R102 stands out on this face of the target: a positively charged arginine at the edge of a patch that is otherwise mostly greasy and aromatic. The target was response regulator rcp1 from Planctomycetota, and the binder was a nanobody. Which way each swap moved binding was a computer prediction, as were all the structures, and no experiment has checked either.

Target sequence: MTEQNATVLIVEDDEVDVELVTRGLKKRSLPFGIHAMTDGSTALEFMRRKMPTDEQQRLIVLLDLNMPRMNGHEFLAELRRDESLRKTIVFVLTTSSLEADRSQAYDNNVAGYFVKSNMDGLLDMLGIYADHVEFPSLSSAG

Starting binder sequence: QVQLQESGGGLVQPGGSLRLSCAASGTLIRLRTMGWYRQAPGKERELVASILINGITLYAESVEGRFTISRDNVKNTLYLQMNSLKPEDTAMYYCRDLEDGSWGQGTQVTVSS

Modelled complex:
């Protein structure tokens, strides 16, 4: 029986970049469920109200920093303040190579920081992350 | 300028162990997603282990339980402890900064009886 795979939530306002990430995942045959949200506020609402609990336990967020209205840093800060979402695994995927952006993301406990021009490292890492989609459950003692 | 230098490869018998090192300069590995790749003859490079900025370690299924990735932030050095080596582990092993794409030169691991 195939178990439900991890979910990738892409938070990115540029639909071309969403398509590039989505194609990269599909080309590698990575078995992720994929959601894409074009702004941070909508993404937070989705995570808080619509996403099933089992998907949240197996969730990876790919986050662009350069978005209108709620930018990626503001989204990440809100995520870390929310008691139910603060442990969410976030990888930044952005055009910015500025040291200030890296430092700020690091201070908000991102799992990695990837520049869009070099996406293959992210996709390789997600490939082995997918092999570990079975997380320990609280009820699986022994 | 980021430079990665691997060492610790060699010839080892099946069941043996090796510890690979990757000395980094021009970057702080504790602030980067780092990984070890390998390339067997006739195969494409594959990521076998990664350590994320937040300290989470990930392993390809083929090496899980046998390989351990770690880092020494004082020496700015990434490690791969390889135990219970099999002939299938024979490959050139590469250290990589997965965020900027920098590669090391590689170190050969040969597992043969």
């Amino acid at each position: 029986m195939t178990e439900q795979n991890a979910t990738v939530l892409i938070v990115e306002d540029d639909e071309v970049d969403v398509e590039l990430v989505t194609r990269g995942l599909k080309k590698r045959s990575l078995p992720f469920g994929i959601h894409a949200m074009t702004d941070g506020s909508t993404a937070l609402e989705f995570m808080r109200r619509k996403m099933p609990t089992d998907e949240q336990q197996r969730l990876i967020v790919l986050l662009d920093l350069n978005m209108p209205r709620m930018n990626g840093h503001e989204f990440l800060a809100e995520l870390r303040r929310d008691e139910s979402l603060r442990k969410t695994i976030v990888f930044v995927l952005t055009t910015s190579s500025l040291e200030a952006d890296r430092s700020q993301a690091y201070d908000n406990n991102v799992a990695g920081y990837f520049v869009k021009s070099n996406m293959d490292g992210l996709l390789d890492m997600l490939g082995i992350y997918a092999d570990h989609v079975e997380f320990p459950s609280l009820s699986s003692a022994g | 300028q980021v430079q990665l230098q691997e060492s610790g490869g060699g010839l080892v018998q099946p069941g043996g162990s090796l510890r690979l090192s990757c000395a980094a300069s021009g970057t702080l590995i504790r602030l980067r997603t780092m990984g070890w790749y390998r390339q067997a003859p006739g195969k494409e490079r594959e990521l076998v282990a990664s350590i994320l900025i937040n300290g989470i370690t990930l392993y390809a299924e083929s090496v899980e339980g046998r390989f351990t990735i770690s880092r020494d932030n004082v020496k700015n050095t990434l490690y791969l402890q390889m135990n219970s080596l099999k002939p299938e582990d024979t490959a050139m092993y590469y250290c990589r900064d997965l965020e900027d794409g920098s590669w090391g030169q590689g170190t050969q691991v040969t597992v043969s009886s």

Residues were numbered sequentially along each chain as shown, not by an antibody scheme.

In the starting model, the binder's E99 formed a salt bridge with the target's R102, while the binder's own R32 sat close to that same arginine. The second loop (CDR2) carried most of the greasy contact: L52 lay against the target's F91, A111 and M125, I53 against Y106, A111 and G112, and L58 against M125, I128 and Y129. On the framework, Y37 hydrogen-bonded to the target's D124, and L47 rested on D124, M125 and I128. In the third loop (CDR3), R96 paired with the acids D120 and D124. This starting design was the first current lead.

Trial 1 made two swaps, L31→M in CDR1 and E99→T in CDR3. Computed binding went up, and the pair was carried forward. L31 had touched the target's Y106; M31 reached S103 as well. E99 gave up its salt bridge with R102 and its contact with F114, yet T99 kept a side-chain hydrogen bond to the backbone of Y113 and gained a backbone-to-backbone bond with V115. The neighboring L98 also came to rest on F114. The gain may reflect this added backbone pairing making up for the lost charge pair, but the two swaps were not tested apart.

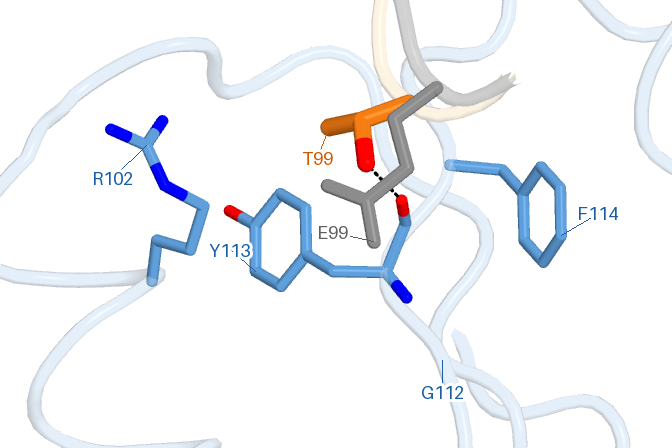
Close-up of E99→T, with the old side chain in gray, the new one in orange, and the target's R102, G112, Y113 and F114 in blue. Each close-up shows one of several predicted models, with close polar atoms joined by dashes; the description keeps to bonds found in a majority of the models.

Trial 2 put I56→Y in CDR2 together with D100→H in CDR3. The modelled interface deteriorated, so the current lead stayed as it was. I56 had nestled against the target's P136 and L138; Y56 left both and moved to A141, where it also hydrogen-bonded to the backbone. H100, like D100 before it, made only slight contact. L58 lost its hold on I128. Giving up greasy contacts for a more polar one probably cost something here, though the share of each swap is unknown.

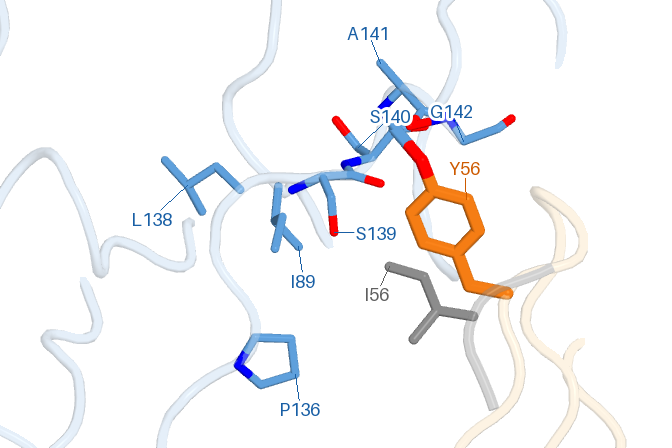
Close-up of I56→Y, with the target's I89, P136, L138, S139, S140, A141 and G142.

Trial 3 changed two CDR2 positions, L52→E and G55→L. The pair was predicted to be strongly deleterious and was dropped. In the lead, L52 sat among the target's F91, A111 and M125, while G55 had no lasting contact. The variant's placement on the target could not be modelled reliably, so its new contacts can't be read. A likely reason is the negative charge that E52 would bring to a greasy pocket, but L55 was present too.

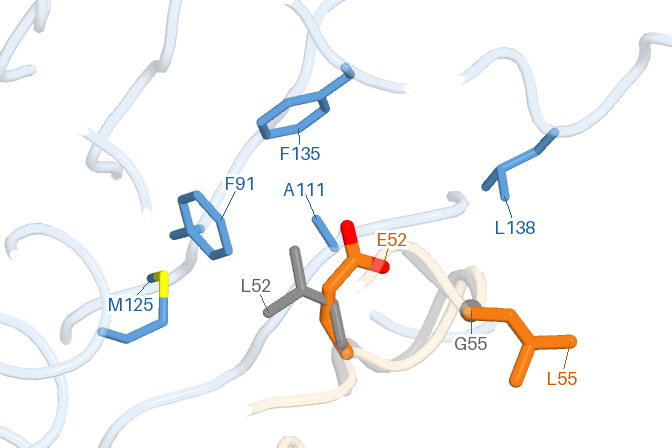
Close-up of L52→E and G55→L, laid onto the earlier design's pose, with the target's F91, A111, M125, F135 and L138.

Trial 4 combined S50→L and Y59→I, both in CDR2. It was predicted to be neutral, and the current lead was kept. S50 had only brushed the target's M125 and I128, whereas L50 settled firmly on both. I59 gained a hydrogen bond from its backbone to H132. Meanwhile L47 and L58 each lost contact with M125. The new greasy contact may simply have replaced the old.

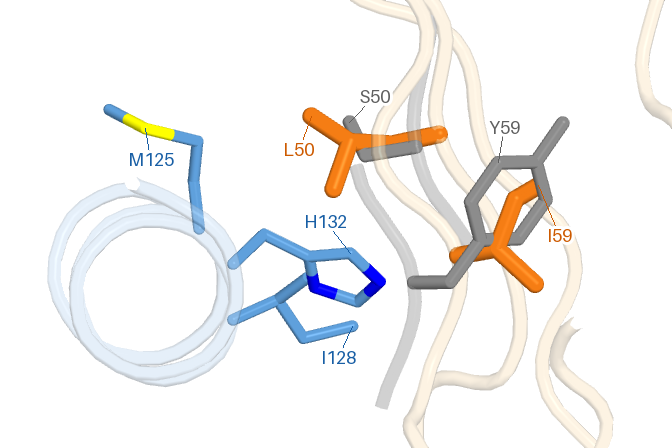
Close-up of S50→L and Y59→I, with the target's M125, I128 and H132.

Trial 5 tested I56→V and L58→F, again in CDR2. Computed binding went down sharply, and neither swap was retained. V56 lost the target's P136 and kept only a faint touch on L138. F58 held I128 and Y129 and reached L138, but let go of M125 and H132. N54 also came away from A111. The bulky, flat ring of F58 perhaps fitted less well than leucine, and the shorter V56 may have added to the loss.

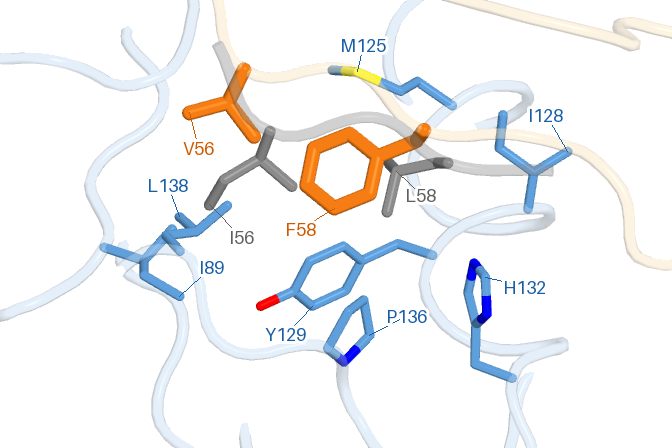
Close-up of L58→F and I56→V, with the target's I89, M125, I128, Y129, H132, P136 and L138.

Trial 6 paired L58→Y with Y59→D. This too was predicted to be heavily deleterious, leaving the lead from trial 1 in place. Y58 touched the target's I128, Y129, H132 and V133 but lost M125. D59 formed a backbone hydrogen bond to H132, where Y59 had made only light contact. Farther off, M31 lost Y106, while I53 and N54 both lost A111. Placing a more polar side chain at 58 and a charge at 59 plausibly suited this largely greasy area poorly.

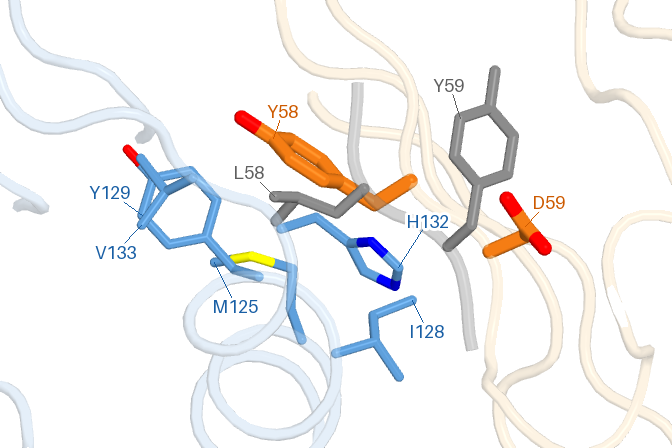
Close-up of L58→Y and Y59→D, with the target's M125, I128, Y129, H132 and V133.

Trial 7 brought R32→S in CDR1 and D100→E in CDR3. The modelled interface improved, and this design became the current lead. R32 had faced the target's R102, positive against positive; S32 hydrogen-bonded to it instead. M31 added a backbone hydrogen bond to R102. E100 made the same slight contact with N118 as D100 had. Relief from like-charge repulsion is a reasonable explanation, though D100→E can't be excluded as a contributor.

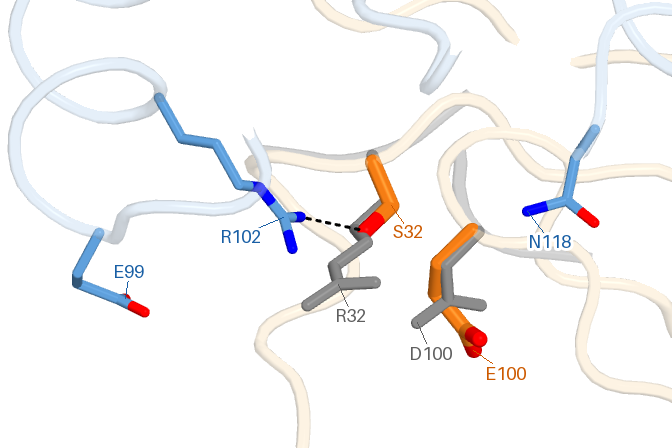
Close-up of D100→E and R32→S, with the target's E99, R102 and N118.

Trial 8 tried S32→Y alongside L52→F. Computed binding went down, and the trial 7 design remained the lead. Y32 lay against the target's R102 but no longer hydrogen-bonded to it, and M31 lost both its backbone bond and its contact there. F52 touched the same three residues as L52: F91, A111 and M125. The lost hydrogen bonds at R102 may explain the drop, but a poorer fit of the F52 ring remains possible.

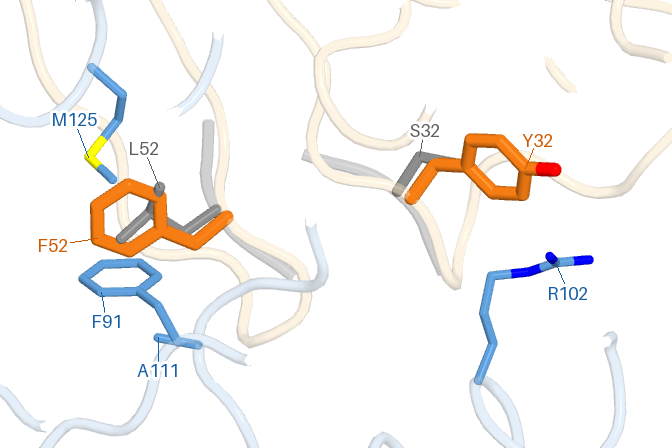
Close-up of L52→F and S32→Y, with the target's F91, R102, A111 and M125.

Trial 9 joined T27→V in CDR1 to L58→H in CDR2. It was predicted to be strongly deleterious, and the lead did not change. V27 only grazed the target's R102, just as T27 had. H58 lost M125 and picked up H132, while the binder's E64 gained a hydrogen bond to H132. Elsewhere, S32 and M31 lost their hydrogen bonds to R102, and I53 lost A111. Histidine is more polar than leucine, which probably made it a weaker partner for the greasy part of this site.

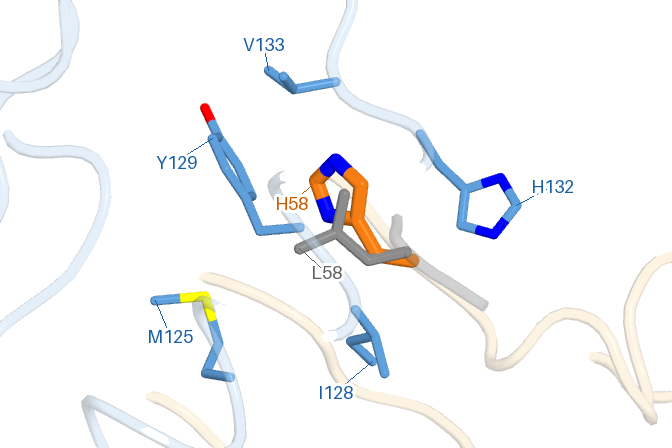
Close-up of L58→H, with the target's M125, I128, Y129, H132 and V133.

Trial 10 made the swaps I53→L in CDR2 and G101→S in CDR3. The modelled interface deteriorated, and both were set aside. L53 kept the backbone pairing with the target's A111 and the contacts with A111 and G112, but lost Y106. S101 gained a hydrogen bond to N118, where G101 had hardly any contact. At the same time, T99 lost its backbone bond with V115, and M31 lost contact with R102. The new bond evidently did not make up for the rest in the prediction, perhaps because leucine's different shape suited position 53 less well.

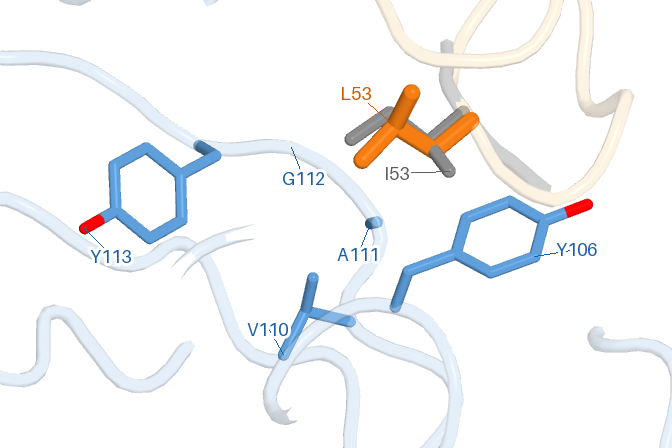
Close-up of I53→L, with the target's Y106, V110, A111, G112 and Y113.

Trial 11 altered neighbors in CDR2, L52→F and I53→V. Predicted binding fell again, so the trial 7 design was kept. F52 held the target's F91 and M125 and reached L138, but lost A111. V53 kept Y106 while losing A111, G112 and the backbone pairing with A111. N54 gained a hydrogen bond to the backbone of L138, but M31 came away from R102, S103 and Y106. Valine is smaller than isoleucine, which may have left position 53 short of contact.

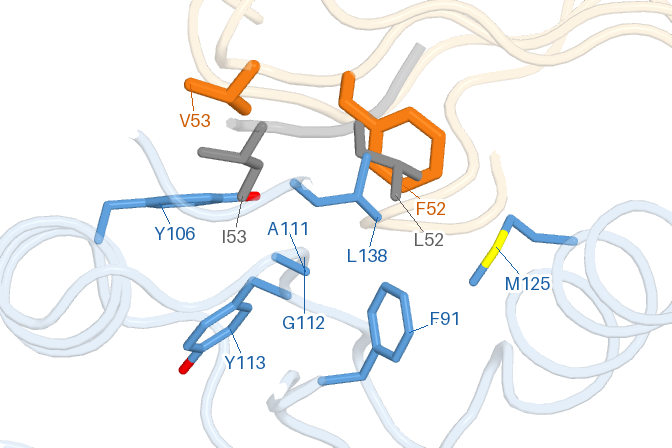
Close-up of L52→F and I53→V, with the target's F91, Y106, A111, G112, Y113, M125 and L138.

Trial 12 introduced T33→V in CDR1 and R96→H in CDR3. The pair was predicted to be beneficial and became the current lead. T33 had rested on the target's F114; V33 touched G112 too. R96 gave up its salt bridge with D120 and D124, and H96 hydrogen-bonded to N118 instead. M31 lost its contact with R102. Replacing a polar threonine with a greasy valine beside F114 probably helped, but the part played by H96 is unresolved.

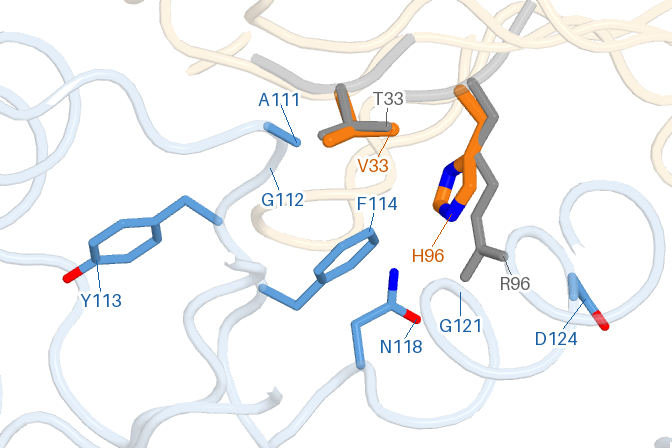
Close-up of T33→V and R96→H, with the target's A111, G112, Y113, F114, N118, G121 and D124.

Trial 13 put threonine at two places, L52→T and G101→T. Computed binding dropped steeply, and the trial 12 design stayed in the lead. T52 still touched the target's F91, A111 and M125 but lost Y129. T101 leaned on N118, while H96 lost its hydrogen bond to that residue. There were gains, among them a hydrogen bond from N54 to the backbone of N109 and contact between I56 and I89. Still, a smaller, more polar side chain at 52 probably filled the greasy pocket less well.

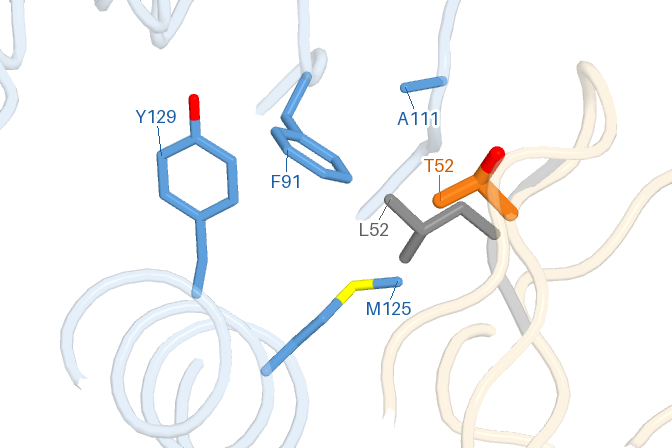
Close-up of L52→T, with the target's F91, A111, M125 and Y129.

Trial 14 changed L98→M and G101→S, both in CDR3. The result was predicted to be deleterious, and the lead was unchanged. M98 kept every listed contact of L98: the target's F114 and G121, plus a backbone hydrogen bond to N118. S101 lay against N118, but T99 lost its backbone bond with V115. That loss is the clearest change in the contacts, and it may account for the result.

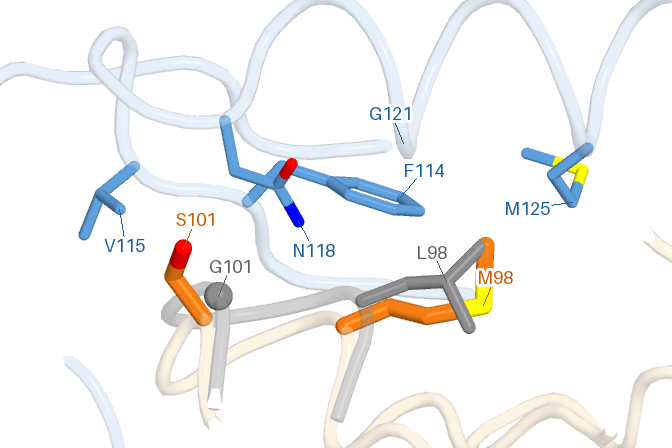
Close-up of L98→M and G101→S, with the target's F114, V115, N118, G121 and M125.

Trial 15 placed two charges, L28→D in CDR1 and S50→R in CDR2. The modelled interface deteriorated severely, and the lead again held. L28 had only skimmed the target's R102, and S50 only M125. The model gave no trustworthy placement for the variant, so the contacts can't explain the result. The large, charged R50 may have suited the greasy surroundings of M125 badly, but L28→D was not tested separately.

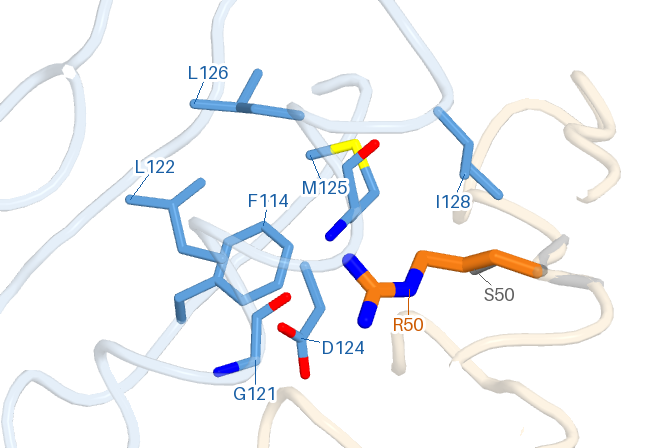
Close-up of S50→R, laid onto the earlier design's pose, with the target's F114, G121, L122, D124, M125, L126 and I128.

The best design overall was therefore the one from trial 12, carrying L31→M, R32→S, T33→V, R96→H, E99→T and D100→E. It was predicted to bind far better than the start, with a confidently modelled interface.

Final binder sequence: QVQLQESGGGLVQPGGSLRLSCAASGTLIRMSVMGWYRQAPGKERELVASILINGITLYAESVEGRFTISRDNVKNTLYLQMNSLKPEDTAMYYCHDLTEGSWGQGTQVTVSS

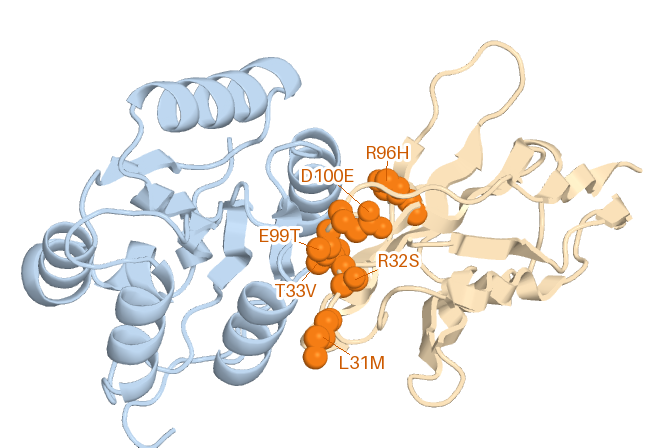
The whole final complex, with the target in pale blue, the binder in pale orange, and the side chains that differ from the start as orange spheres.

Taken together, the predictions favored a greasy CDR2 centered on L52, I53 and L58. Phenylalanine, threonine and glutamate at 52, leucine and valine at 53, and phenylalanine, tyrosine and histidine at 58 all came out worse, though always with a second swap present. I56 also looked worth keeping, since tyrosine and valine there both appeared in losing pairs. Position 50 seemed to tolerate leucine, while arginine appeared in a pair that failed badly.

Around the target's R102, the predictions favored a small, polar, uncharged side chain such as S32 over another positive charge or a bulky tyrosine. Near F114, they favored V33, and T99 supplied hydrogen bonds to the target's Y113 and V115; each came in a winning pair, so its own share is uncertain. G101 was best left alone: serine twice and threonine once all accompanied losses. The main things to avoid were charged or more polar side chains in the greasy CDR2 contacts, and swaps that gained one new bond while loosening the contacts around it.